# Side chains at a nanobody–IscU interface

The target is an IscU protein from the Terrabacteria group: MSSNHPLDQLYRQVIMDHYKNPRNRGVLEGTNVDVNMNNPTCGDRIHLTMKVEDGKVADVKFEGEGCSISMSSASMMTQAIKGKTVEEALRSPTFFPT

The starting binder is a 125-residue nanobody: DVQLVESGGGLVQPGGSLRLSCAASGRISSDYGMGWFRQAPGKEREFVVAIARDGTAGDAVSLEGRFTISRDNAKNTVYLQINSLRPEDTAVYYCASSRLLIFIIAGYESAMTYWGQGTLVTVSS

Predicted complex (target, then binder):
């Protein structure tokens, strides 16, 4: 359903930006967090690797193939938590819409 | 206080399957992220699988997708399905929970608020 409301257009632009220009794409080596995540909406799998140092998210990367929502959500999530303490990151909202 | 009680552990043969259960008090499975960790003798406790409140699930890559979490909100219970069991899967398995949205960092065990007592799984050749 296409909408001309300015906020809907902004959301679509942000999603497409993160889909086409993903932030933090890749795989980290030697990490203390190395997980696969499933998007509950479309079931795509995202590989997340994260390095935690001194209670902070020092680096985080993701890889995978999937729908634009899954890939953009992973890009936005990794951008949002990088540099935060684990506690701050734990309070971040998920970006996998249901 | 929230209590988590694991069950279903035991002796299994390599290549077999096992399902563990974690019964929770109160409304924990609907309001919490839930996860499973394990600790083998002489090793640190490690992340296995987790499921967030929104249904997003994650699993440790090293376990090669052999471990699956599921949730039954009506029974206030989460399950761990273990397939293709190997001797190195021998460990005490712990259920854990957190109110926080992000199970994405569930591989970092200090994110968990409540822990069960554990159930032993032994895989013998």
């Amino acid at each position: 359903m296409s909408s001309n409301h300015p906020l809907d257009q902004l959301y679509r632009q942000v999603i497409m930006d993160h889909y086409k220009n993903p932030r933090n794409r890749g795989v980290l080596e030697g990490t203390n967090v190395d997980v696969n995540m499933n998007n509950p909406t479309c079931g795509d799998r995202i590989h997340l690797t994260m390095k935690v140092e001194d209670g902070k998210v020092a680096d985080v990367k993701f890889e995978g193939e999937g729908c634009s929502i899954s890939m953009s959500s992973a890009s936005m999530m990794t951008q949002a938590i990088k540099g935060k303490t684990v506690e701050e990151a734990l309070r971040s909202p998920t970006f996998f819409p249901t | 206080d929230v209590q988590l009680v694991e069950s279903g552990g035991g002796l299994v043969q390599p290549g077999g399957s096992l399902r563990l259960s974690c019964a929770a008090s109160g409304r924990i499975s609907s309001d919490y992220g839930m996860g499973w960790f394990r600790q083998a003798p002489g090793k640190e406790r490690e992340f296995v699988v987790a499921i967030a409140r929104d249904g997003t699930a994650g699993d440790a890559v090293s376990l090669e997708g052999r471990f699956t979490i599921s949730r039954d909100n009506a029974k206030n219970t989460v399950y761990l399905q273990i397939n293709s069991l190997r001797p190195e899967d021998t460990a005490v398995y712990y259920c854990a929970s957190s109110r926080l949205l992000i199970f994405i960092i569930a591989g970092y065990e200090s994110a968990m608020t409540y822990w069960g007592q554990g159930t032993l799984v032994t895989v013998s050749s």

Numbering runs sequentially along each chain, not by an antibody scheme. All structures and effects here are computed, and none has experimental confirmation.

The site has two parts. Binder A57, D59 and V61, in CDR2 and the adjoining framework, form backbone hydrogen bonds with target strand residues N38, N36 and D34. The binder's CDR3 covers a hydrophobic surface including target M37, M50, V52, V86, A89 and L90. Every change is made to the binder.

## Round 1: Y108R

Binder Y108, in CDR3, packs against target V52 and V86. Y108R is predicted to be neutral for binding and is not kept. Arginine only grazes V52, and binder I105 loses target L90, so this packing appears dispensable here.

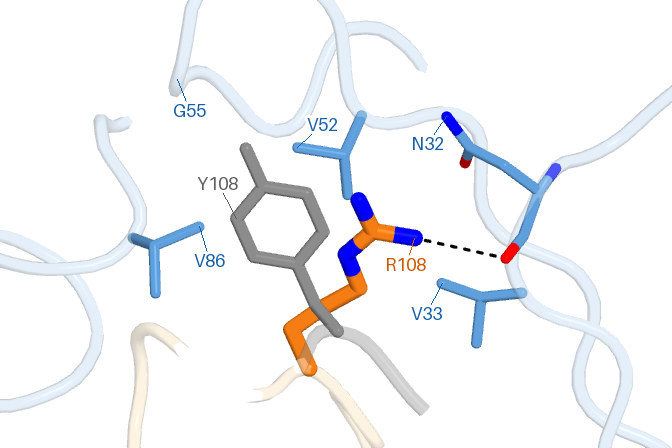
Y108R near target V52 and V86, with the old side chain gray, the new one orange and target residues blue. Throughout, dashed lines are the polar contacts of just the one model drawn; the text goes by what most predictions agree on, which may be fewer bonds.

## Round 2: L100Q

Binder L100, in CDR3, rests on target L90. Following L100Q, the complex shows improved predicted binding, and this variant becomes the running best. Glutamine still rests on L90, but the pose shifts. Its polar tip may suit a partly exposed position, though the contacts alone do not explain the gain.

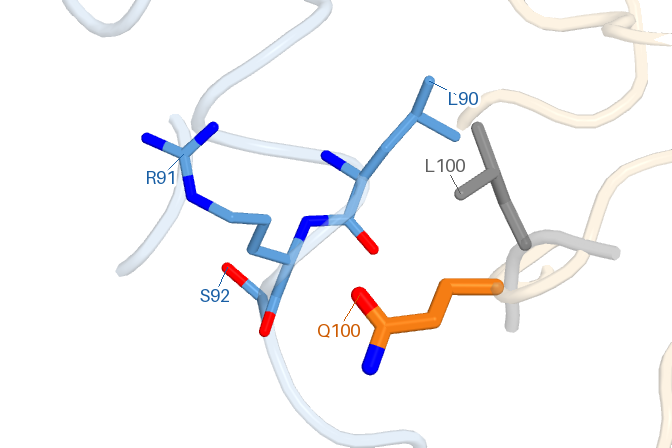
L100Q near target L90, R91 and S92.

## Round 3: G58D

Binder G58, in CDR2, brushes target N36 and M37. Consider G58D, which greatly worsens predicted binding and is discarded. The variant has no reliable placement on the target. A plausible cause is a charge forced toward the hydrophobic side chains of the target strand.

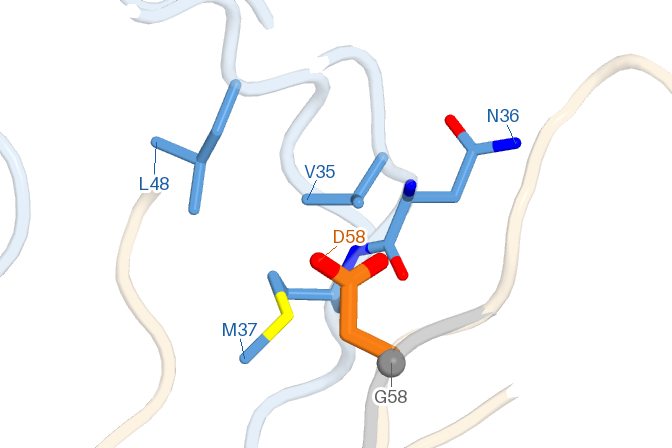
G58D, overlaid on the earlier pose, near target V35, N36, M37 and L48.

## Round 4: A57P and Q100A

Binder A57 bonds backbone to backbone with target N38, while Q100 lies against target L90. With A57P and Q100A, predicted binding suffers badly, and the pair is dropped. No dependable pose emerges. Proline may disturb the strand pairing, but the shortened side chain at 100 could also contribute.

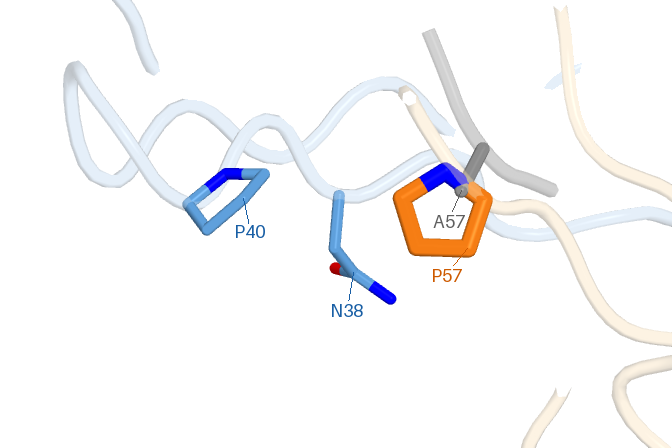
A57P near target N38 and P40.

## Round 5: G58A and A106L

Binder G58 lightly touches target N36 and M37, and A106 in CDR3 has no consistent contact. By the model's reckoning, the G58A/A106L variant binds more strongly, and it becomes the running best. A58 keeps the light touch, L106 reaches target M50, and binder Q100 gains a hydrogen bond to target T94. Leucine may fill hydrophobic space while alanine steadies the backbone, but their contributions cannot be separated.

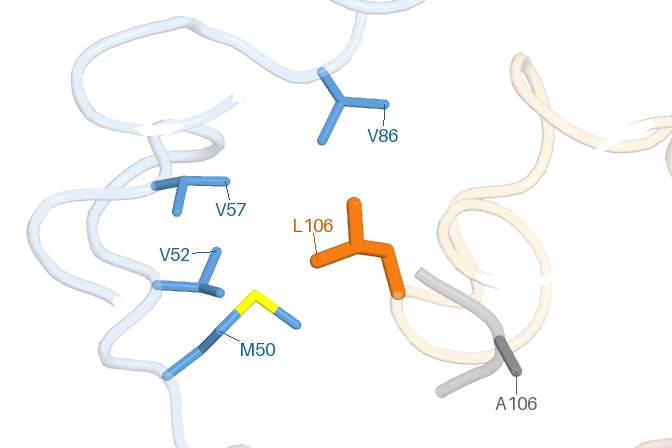
A106L near target M50, V52, V57 and V86, with the old binder overlaid on the new pose.

## Round 6: T56I and A57T

Binder T56, in CDR2, skims target M37, N38 and N39, and A57 pairs with the N38 backbone. For T56I with A57T, the computed call is neutral, and neither is kept. I56 packs against target N39 and T98, and T57 preserves the backbone bond. Extra packing on these polar residues seems to add little.

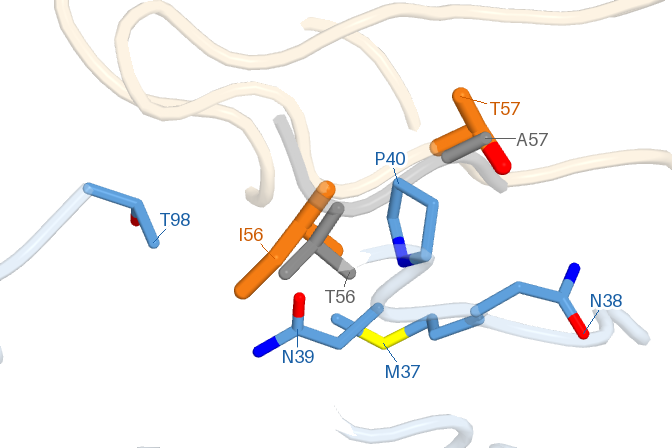
T56I and A57T near target M37, N38, N39, P40 and T98.

## Round 7: A57T

Binder A57 holds target N38 through its backbone. Following A57T alone, predicted binding is essentially unchanged, so alanine stays. Threonine keeps that bond and adds another to the N38 backbone, which may merely replace a bond to water.

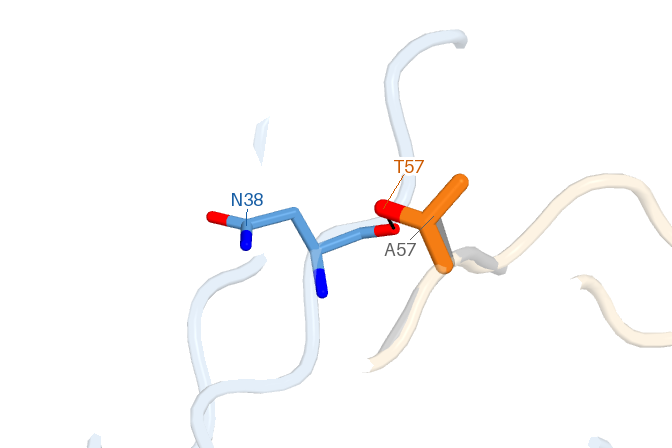
A57T beside target N38.

## Round 8: D59G and F103Y

Binder D59 pairs with the backbone of target N36, and F103 in CDR3 packs against target A89 and L90. Consider D59G with F103Y, which worsens predicted binding and is set aside. G59 retains the backbone bond, and binder V61 gains target N36. Y103 packs on L90 and bonds to its backbone but leaves A89, while binder I102 loses target I81. Glycine may loosen the strand, or the hydroxyl may displace CDR3.

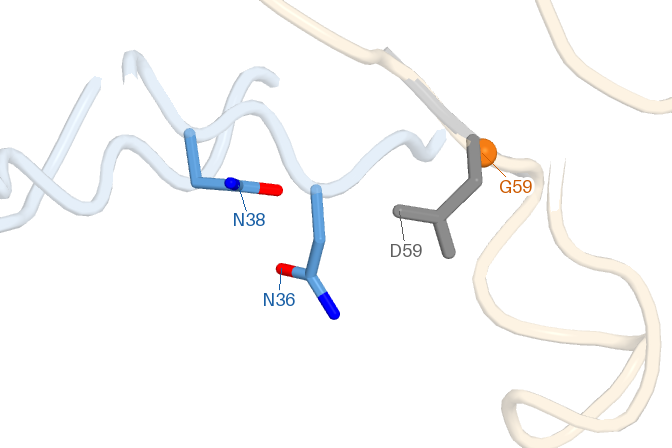
D59G near target N36 and N38.

## Round 9: A57P and Y108F

Binder A57 bonds to the target N38 backbone, and Y108 lies against target V52, G55 and V86. With A57P and Y108F, predicted binding suffers severely, and neither is retained. Both positions keep their contacts and binder A58 packs against target M37, though the Q100–T94 bond disappears. These contacts hardly explain so large a drop. Suspicion falls on proline's rigid backbone, shared with round 4.

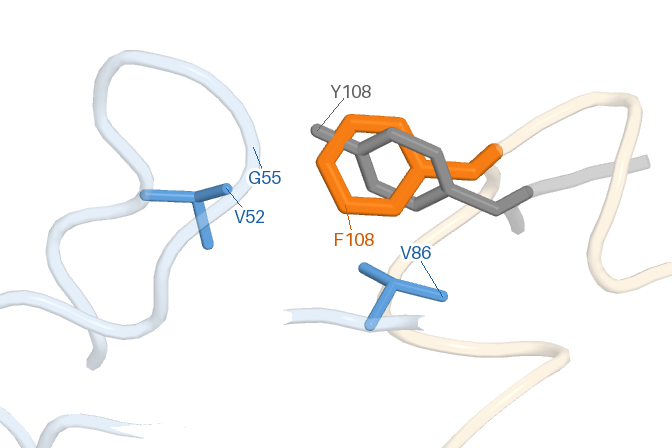
Y108F near target V52, G55 and V86.

## Round 10: A58P and L101Q

Binder A58 grazes target N36 and M37, and L101 in CDR3 grazes target M37 and T98. The A58P/L101Q variant is modelled as a far weaker binder than the running best and is discarded. Its position on the target is uncertain. Proline could distort the paired strand, or glutamine could be too polar beside M37.

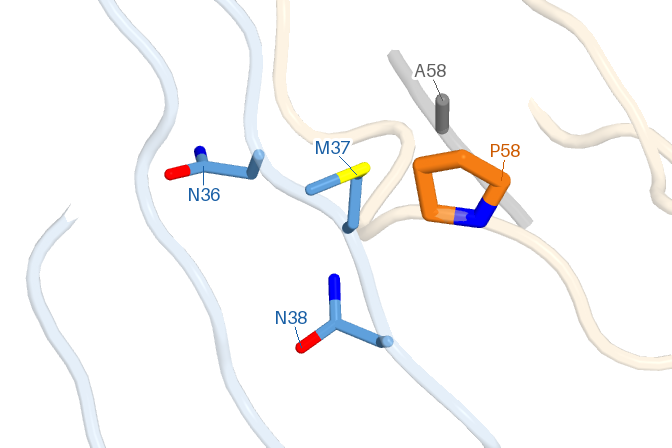
A58P, overlaid on the earlier pose, near target N36, M37 and N38.

## Round 11: I105K and S110Q

In CDR3, binder I105 packs against target V35, and S110 just reaches target E87 and L90. For I105K with S110Q, the computed call is strongly unfavorable, and the pair is dropped. K105 lies on target M37 instead, and Q110 has no lasting contact. Neighboring contacts rearrange, with binder A111 leaving L90 and the Q100–T94 bond lost. A charge on the hydrophobic surface is the likelier cause, though neither change is tested alone.

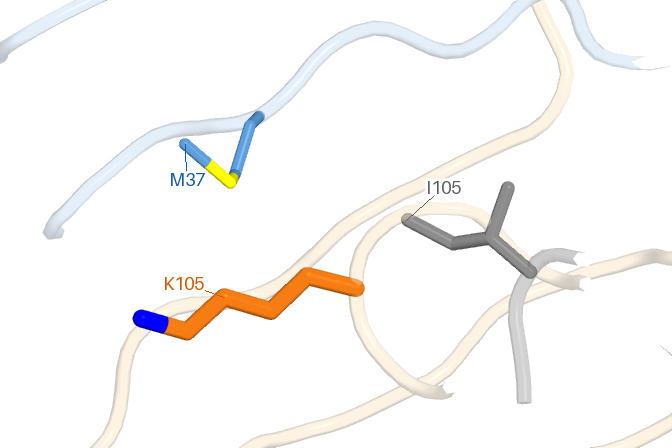
I105K near target M37, with the old binder overlaid on the new pose.

## Round 12: L106F and Y108F

Binder L106 sits on target M50, and Y108 on target V52, G55 and V86. Following L106F and Y108F, the complex shows impaired predicted binding, so the running best stands. F108 keeps tyrosine's partners, and F106 touches M50 plus target V57 and I81. However, the A111–L90 contact and Q100–T94 bond are lost. A rigid ring at 106 may push the rest of the loop out of place.

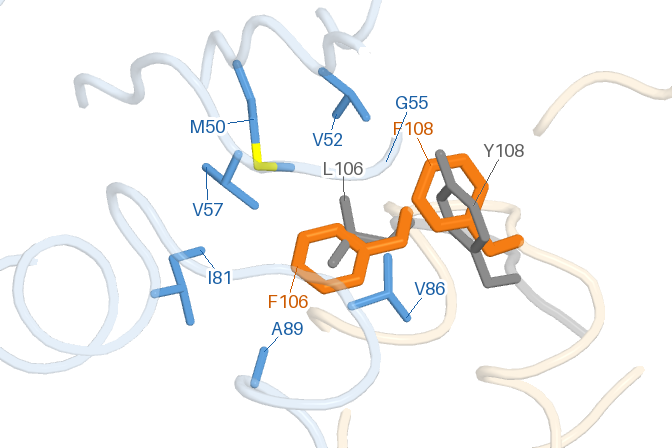
L106F and Y108F near target M50, V52, G55, V57, I81 and V86.

## Round 13: Y108R and S110T

Binder Y108 covers target V52, G55 and V86, while S110 brushes target E87 and L90. Consider Y108R with S110T, which leaves predicted binding about level and is not adopted. R108 packs only against V86, which binder L106 now also reaches, and T110 grazes E87. Arginine's long aliphatic stem may partly substitute for the ring.

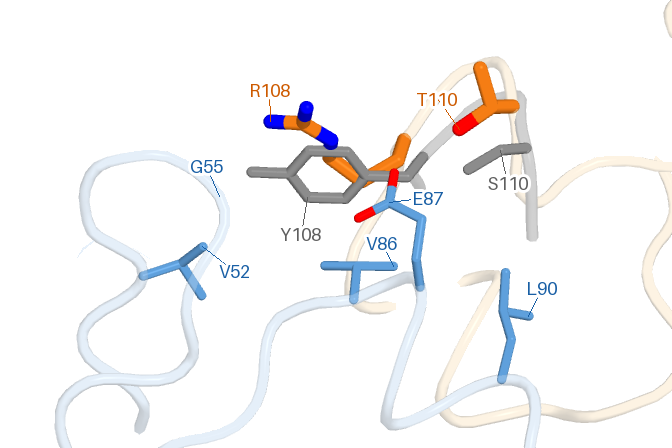
Y108R and S110T near target V52, G55, V86, E87 and L90.

## Round 14: L106H and Y108T

Binder L106 contacts target M50, and Y108 contacts target V52, G55 and V86. With L106H and Y108T, predicted binding suffers greatly, and both are discarded. H106 moves to target V33, and T108 retains only V86. Binder I102 loses target M77 and I81, and the Q100–T94 bond goes. Two polar replacements probably leave CDR3 poorly seated on the hydrophobic surface.

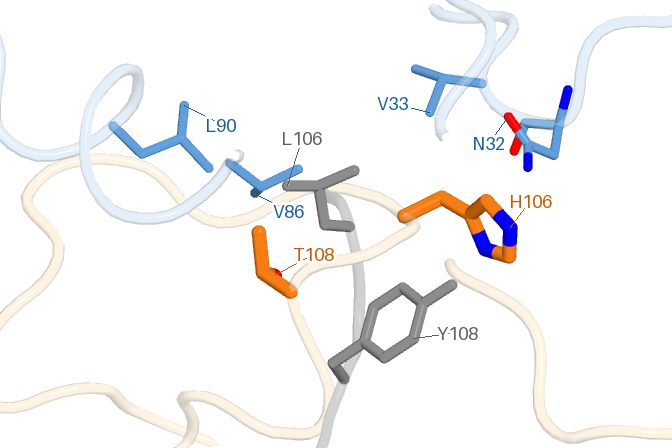
L106H and Y108T near target N32, V33, V86 and L90, with the old binder overlaid on the new pose.

## Round 15: Y108F

Binder Y108 rests against target V52, G55 and V86. By the model's reckoning, the Y108F variant binds about as well as the running best, which stays. F108 keeps both valines, and binder L106 gains target V57. The Q100–T94 bond vanishes without evident cost. This result points to A57P and L106F as the main liabilities in rounds 9 and 12.

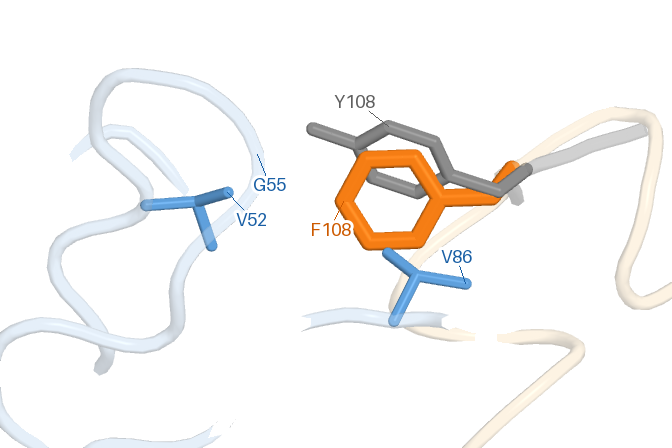
Y108F beside target V52, G55 and V86.

## Round 16: L106M and Y108F

Binder L106 packs against target M50, and Y108 against target V52, G55 and V86. For L106M with Y108F, the computed call is neutral, and neither is carried forward. M106 touches M50 and target I81, while F108 keeps tyrosine's contacts. Flexible methionine apparently fits where a ring does not.

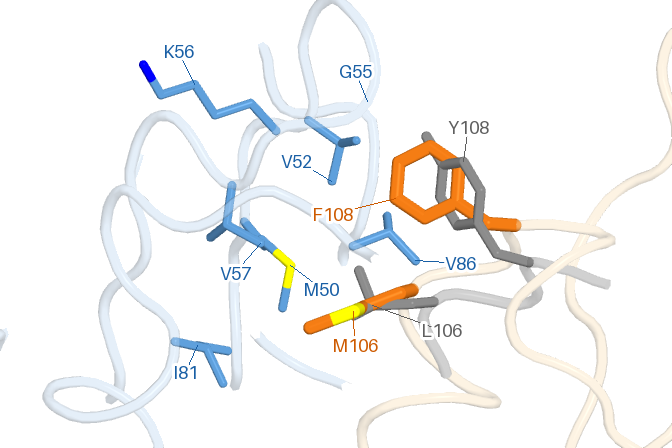
L106M and Y108F near target M50, V52, G55, V57, I81 and V86.

## Round 17: T56I and Y108I

Binder T56 skims target M37, N38 and N39, and Y108 covers target V52, G55 and V86. Following T56I and Y108I, predicted binding is impaired, and the pair is dropped. I56 packs against N39, I108 keeps only V86, and the Q100–T94 bond is lost. Since T56I is tolerated in round 6, I108 is the likelier cause. Arginine manages with the same lone contact, so isoleucine's short, branched shape may be the problem.

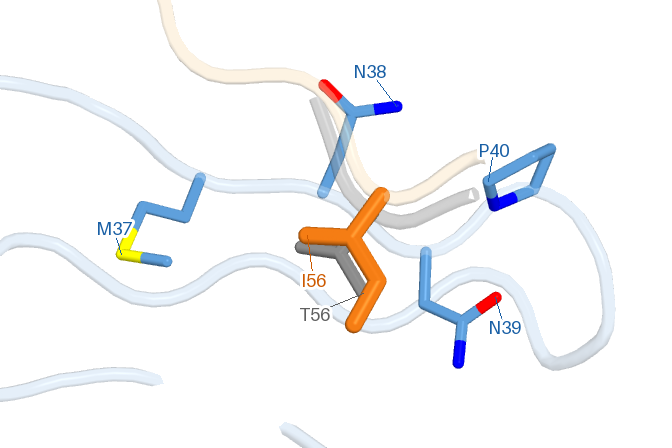
T56I near target M37, N38, N39 and P40.

## What this target favors

The overall best design comes from round 5 and carries G58A, L100Q and A106L: DVQLVESGGGLVQPGGSLRLSCAASGRISSDYGMGWFRQAPGKEREFVVAIARDGTAADAVSLEGRFTISRDNAKNTVYLQINSLRPEDTAVYYCASSRQLIFIILGYESAMTYWGQGTLVTVSS

It is predicted to bind far better than the start, with moderate confidence in the modelled interface.

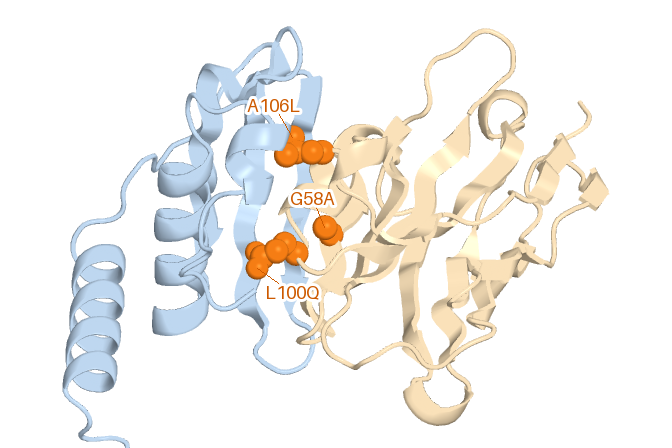
The final complex, with the target pale blue, the binder pale orange and side chains that differ from the start as orange spheres.

The predictions favor backbone pairing of binder 57, 59 and 61 with target N38, N36 and D34, alongside binder F47 on target V35. Alanine or threonine suits position 57, and a small, uncharged residue suits 58. They argue against aspartate at 58 and, from paired changes, proline at 57 or 58.

In CDR3, they favor hydrophobic side chains: binder I102 on target M50, M77 and I81, F103 on A89 and L90, I105 on V35, and A111 on L90. Position 106 prefers leucine or methionine against target M50, while rings there and lysine at 105 appear only in variants predicted to be weaker. Position 108 accepts tyrosine, phenylalanine or arginine by target V86, with isoleucine and threonine suspect. At 100, glutamine is favored over leucine and ends up against target T94 and F96. Throughout, added contacts alone do not guarantee better predicted binding.